An aspartate on a strand of the target, a DUF551 domain-containing protein from Actinomycetes, gave this site its character: it sat in an acidic cluster and paired with both a lysine and an arginine on the helix of a 71-residue minibinder. All structures and binding effects described here were predicted by computation, not measured in a laboratory.

Target sequence: MSPRSGGLETSVLSEIVRRHDFPFPGGTFPVGLGAVVNRRVASGQSPALVVVHDDENDWLVGDGETDGDDSNLMVLHISHLVARDPCVGETATLPAGFVAWRSSMSDPWIIEPWMYPDDE

Starting binder: PRNFSGREVPVFDDSIDGKPIKKAKVSDQEGLTVVIDLIDESGKVQKRVTASGIKSPYDILKTVIRVLEEL

Each design added one mutation to the reference, meaning the best binder so far, and was compared with it. The starting binder was the first reference.

## Design 1: F12E

Binder Phe12, in a loop, rested against target Leu76 and His80 and shared a backbone hydrogen bond with Val75. With F12E, the modelled complex seemed about as tightly bound, and the reference stayed. Glutamate kept those contacts and added hydrogen bonds to target His80 and the His77 backbone. However, the pose shifted and binder Asp13 lost its hold on His80, possibly cancelling the gain.

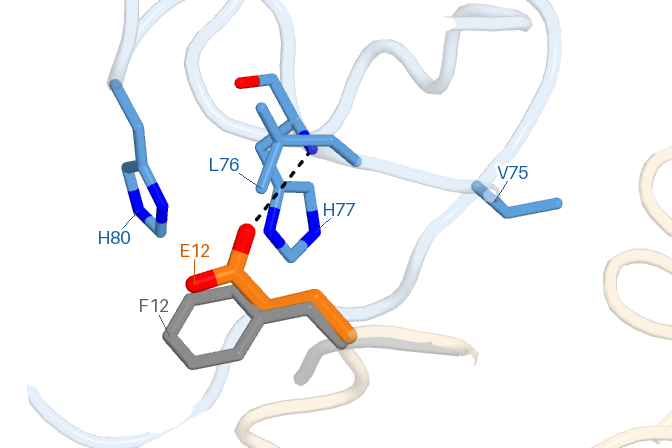
F12E near target Val75, Leu76, His77 and His80, with the old binder overlaid on the new pose, the old side chain gray, the new one orange and target residues blue. In every panel, a dashed line is a polar contact in that particular model; the text follows the consensus of the predictions, so the two can differ.

## Design 2: K62Y

Lys62, on the binder's helix, formed salt bridges with target Asp54, Glu56 and Asp58 and a hydrogen bond with Tyr116. Predicted affinity after K62Y stood below that of the reference, so lysine stayed. Tyrosine lay against target Val36 and Asp58 and still bonded to Tyr116, but a neutral ring probably could not replace a positive charge facing the acidic cluster.

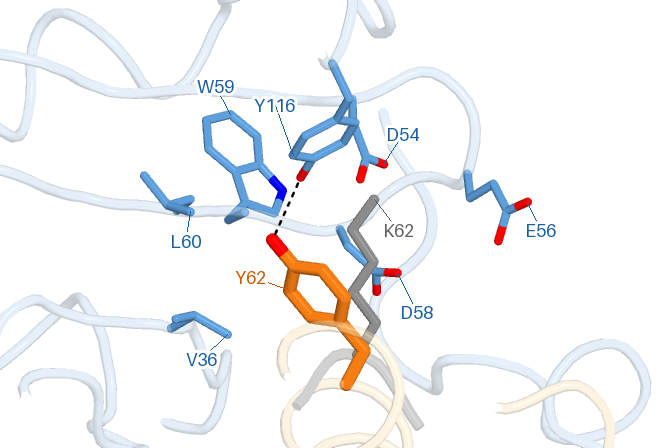
K62Y beside target Val36, Asp54, Glu56, Asp58 and Tyr116.

## Design 3: E69Q

Glu69, near the end of the binder's helix, formed a salt bridge with target Arg18, hydrogen-bonded with Arg19 and touched His20. Under E69Q, the interface was predicted to weaken, and the mutation was dropped. In a shifted pose, glutamine lay against target Arg18 and made backbone hydrogen bonds with it and Val17. Losing the charge pair was the likely cost.

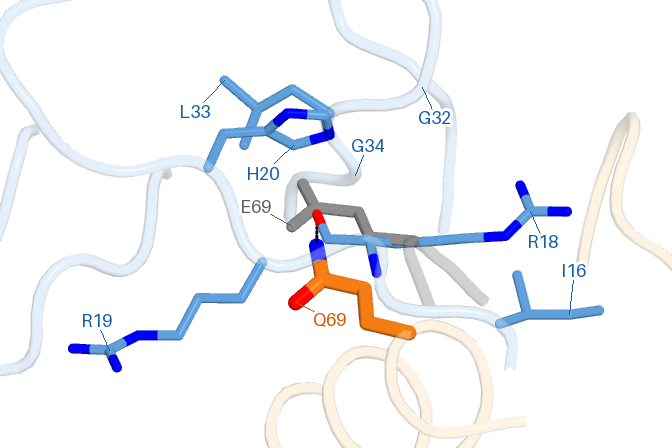
E69Q with target Arg18, Arg19 and His20.

## Design 4: V9F

Val9, on the binder's first strand, leaned on target Met74. In silico, the V9F variant's affinity improved over the reference, and it became the new reference. Phenylalanine only grazed target Leu73, so its own contacts did not explain the gain. Binder Val11 now reached target Val75, suggesting that the neighbouring segment had settled more favorably, although some packing was lost elsewhere.

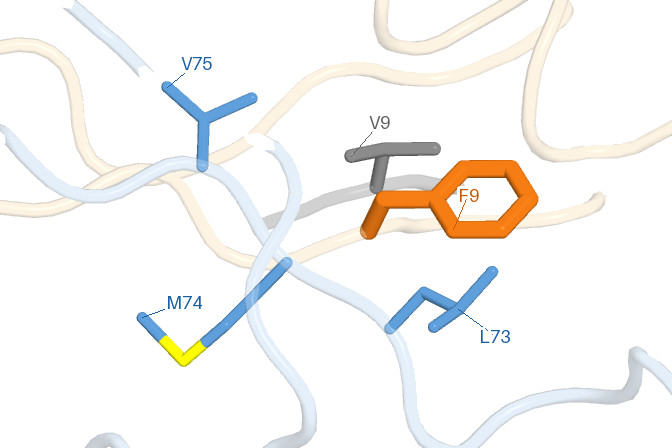
V9F alongside target Leu73, Met74 and Val75.

## Design 5: K62L

In the V9F reference, binder Lys62 still paired with target Asp54, Glu56 and Asp58. Once K62L was made, the binder was expected to bind far worse, and lysine was retained. Leucine touched target Val36 and Asp58 but offered no salt bridges. As with tyrosine, the missing charge probably mattered, and a purely nonpolar side chain may have shielded the carboxylates from water without compensation.

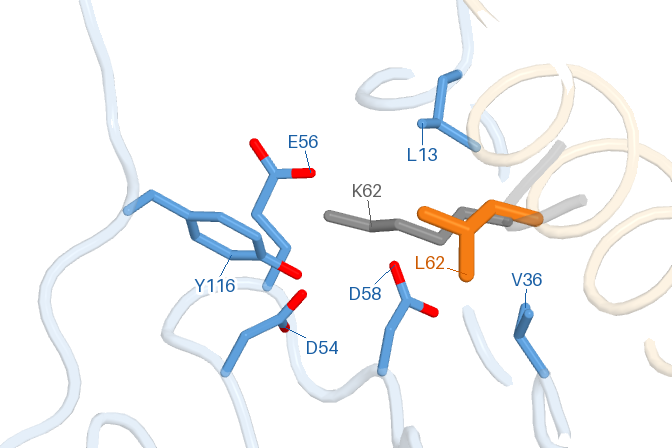
K62L among target Val36, Asp54, Glu56 and Asp58.

## Design 6: D14K

Asp14, in a binder loop, hydrogen-bonded to target His77. After D14K, the modelled binder held on about as tightly as the reference, which was kept. Lysine preserved that bond, lay along His77 and reached the backbone of target Gly32. The tolerated reversal suggested that the sign of the charge mattered little here.

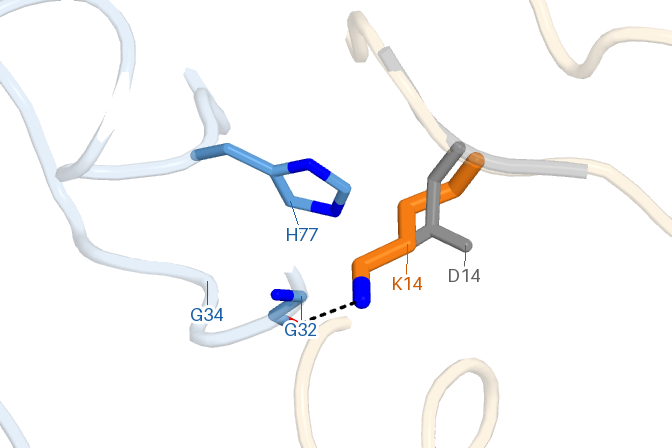
D14K near target Gly32, Gly34 and His77.

## Design 7: T63V

Thr63, on the binder's helix, touched target Leu13. With T63V, the computed complex seemed just as tightly bound, so threonine stayed. Valine, similar in shape but with a methyl in place of the hydroxyl, made the same contact, implying that the hydroxyl contributed little.

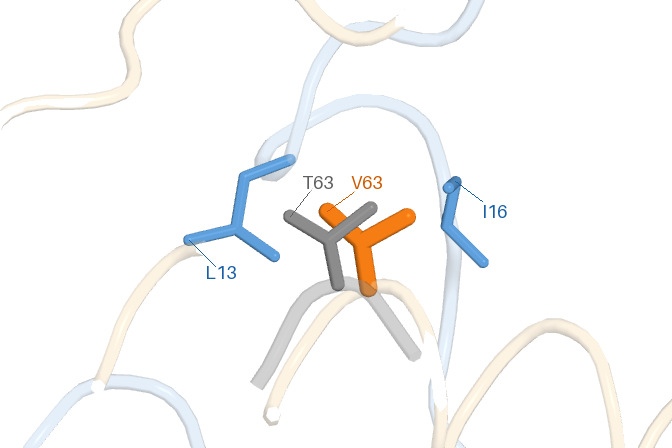
T63V beside target Leu13 and Ile16.

## Design 8: E70A

Glu70, at the end of the binder's helix, lay against target Ile16 and bonded to Arg19 through its own backbone. Predicted affinity after E70A stood above that of the reference, and the mutation joined V9F. Alanine merely brushed Ile16, and no new contact accounted for the gain. It may have helped by favoring the helix or by removing a charge from beside a hydrophobic side chain.

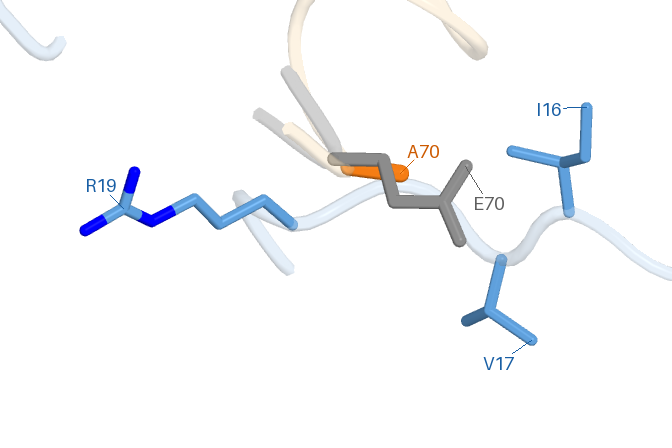
E70A with target Ile16, Val17 and Arg19.

## Design 9: D14F

Binder Asp14 still offered only its hydrogen bond to target His77. Under D14F, the interface was predicted to strengthen, and the mutation was carried forward with V9F and E70A. The ring settled against target Gly34, Val75 and His77, while binder Asp13 gained contacts with target Leu76 and His77, and binder Arg2 with target Asp69. Since lysine had made no clear difference, the benefit probably came from covering this surface with a broad nonpolar ring, rather than simply removing the acid.

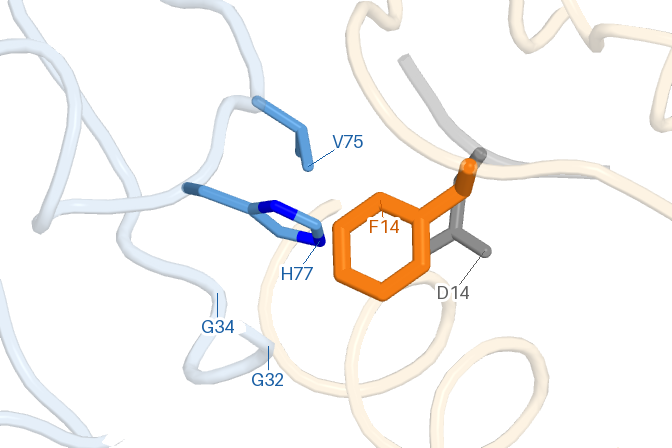
D14F beside target Gly34, Val75 and His77.

## Design 10: R48K

Arg48, on the binder's fourth strand, rested on target Leu8. The R48K variant's computed affinity was on par with the reference, and arginine stayed. Lysine made no lasting contact with the target, which suggested that the Leu8 contact was worth little.

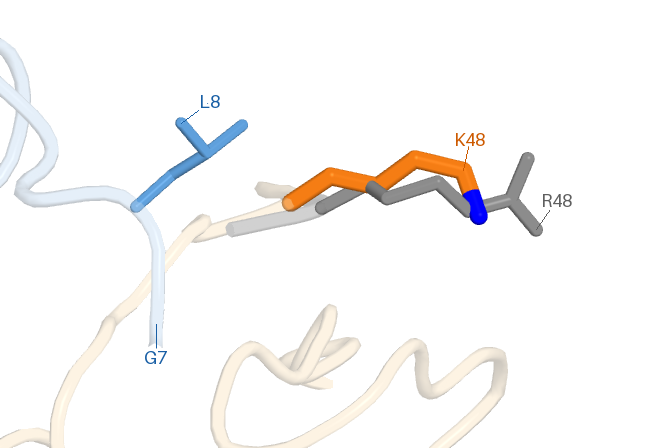
R48K near target Gly7 and Leu8.

## Design 11: T50H

Thr50, on the same binder strand, shared a backbone hydrogen bond with target Ser11. When T50H was made, the binder was expected to bind equally well, leaving the reference unchanged. Histidine lost that bond and found no stable partner, so this strand pairing probably bore little of the load.

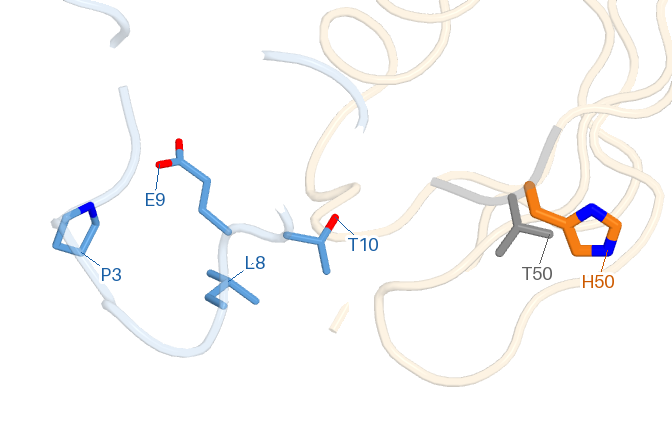
T50H with target Pro3, Leu8, Glu9 and Thr10.

## Design 12: V35T

Val35, on the binder's third strand, had no persistent contact with the target. After V35T, the binder was predicted to hold on about as tightly as the reference, and valine was kept. Threonine likewise stayed out of the interface, the likely reason for the tie, although binder Glu69 picked up a contact with target His20.

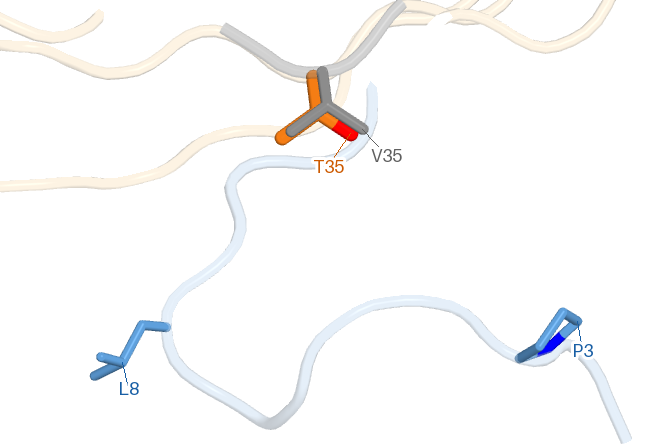
V35T shown with target Pro3 and Leu8.

## Design 13: E69N

Binder Glu69 now paired with target Arg18 and hydrogen-bonded with Arg19 and the Gly34 backbone. With E69N, the modelled complex seemed more loosely bound, and the mutation was set aside. The shorter, neutral asparagine only skimmed target Arg19, His20 and Gly32. Binder Arg66 gained a salt bridge to target Glu56 but lost contacts with Leu13, Ile16 and Arg18. As with glutamine, the missing negative charge was the likely cause.

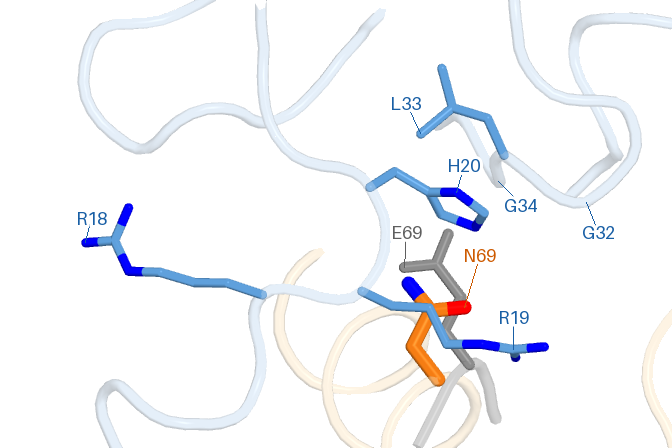
E69N near target Arg18, Arg19, His20 and Gly32.

## Design 14: R48N

Binder Arg48 still touched only target Leu8. Predicted affinity after R48N stood level with that of the reference, which was retained. Asparagine kept the contact and added a hydrogen bond to target Thr10. Such a bond may gain little when it merely replaces bonds to water.

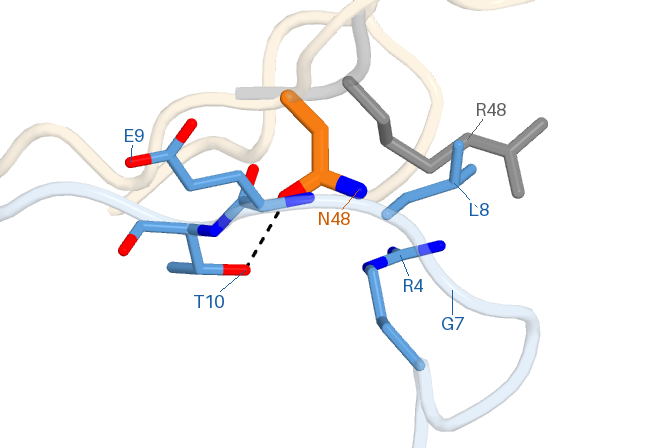
R48N alongside target Leu8, Glu9 and Thr10.

## Design 15: F12W

Binder Phe12 now lay against target Met74 and Leu76, with its backbone bonded to Val75. Under F12W, the computed interface became neither stronger nor weaker, and phenylalanine stayed. Tryptophan kept these contacts and extended to target Ala42 and His80. Packing elsewhere was both gained and lost, including the loss between binder Asp13 and target Leu76, so the larger ring may only have redistributed the contact.

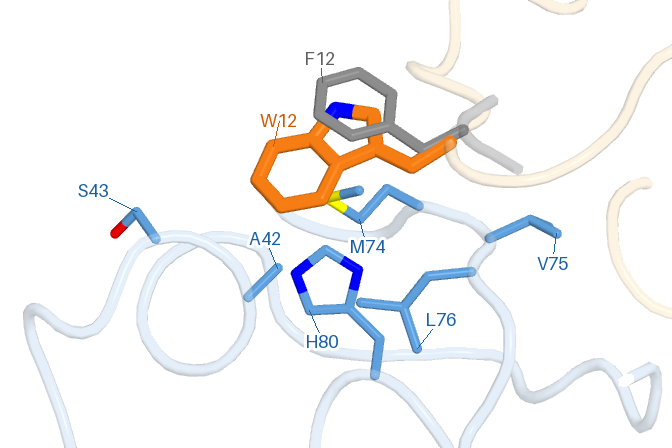
F12W among target Ala42, Met74, Val75, Leu76 and His80.

## Design 16: E69R

E69R reversed the charge of binder Glu69, the partner of target Arg18. In silico, the variant's affinity declined relative to the reference, and glutamate was retained. The pose shifted, arginine packed and hydrogen-bonded against target Ile16 and His20, and binder Lys62 lost its salt bridge to target Asp58. Like both amides, arginine gave up the pairing with Arg18, probably the shared reason for their decline.

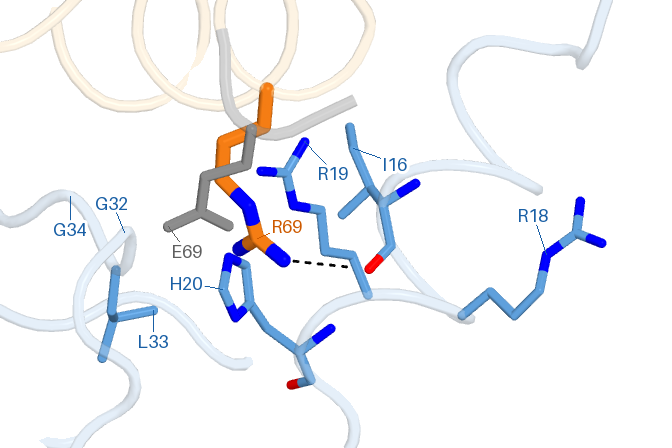
E69R with target Ile16, Arg18, Arg19 and His20.

## What the predictions favored

The best design carried V9F, E70A and D14F. It was predicted to bind far better than the starting binder, and its interface was modelled with confidence.

Final binder: PRNFSGREFPVFDFSIDGKPIKKAKVSDQEGLTVVIDLIDESGKVQKRVTASGIKSPYDILKTVIRVLEAL

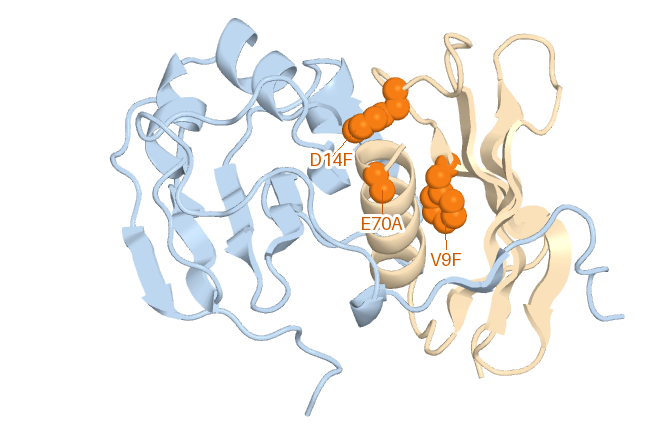
The whole final complex, with the target pale blue, the binder pale orange and the side chains changed by V9F, D14F and E70A as orange spheres.

The modelled interface centred on a hydrophobic patch around target Val36, Leu73, Met74 and Val75. Binder Tyr58, Leu61 and Ile65 covered it from the helix, though they were never varied, while binder Pro10 and Phe12 paired their backbones with target Val75. Around this core, the predictions favored phenylalanine at binder position 14, against target Gly34, Val75 and His77. For less evident reasons, they also favored phenylalanine at 9 and alanine at 70. Binder positions 12, 35, 48, 50 and 63 tolerated the replacements tried without benefiting.

The predictions also favored matched charges on the binder's helix: lysine at 62, facing target Asp54, Glu56 and Asp58, and glutamate at 69, facing target Arg18. The changes to avoid were neutralizing either charge or reversing the one at 69, even when the replacement offered new packing or hydrogen bonds.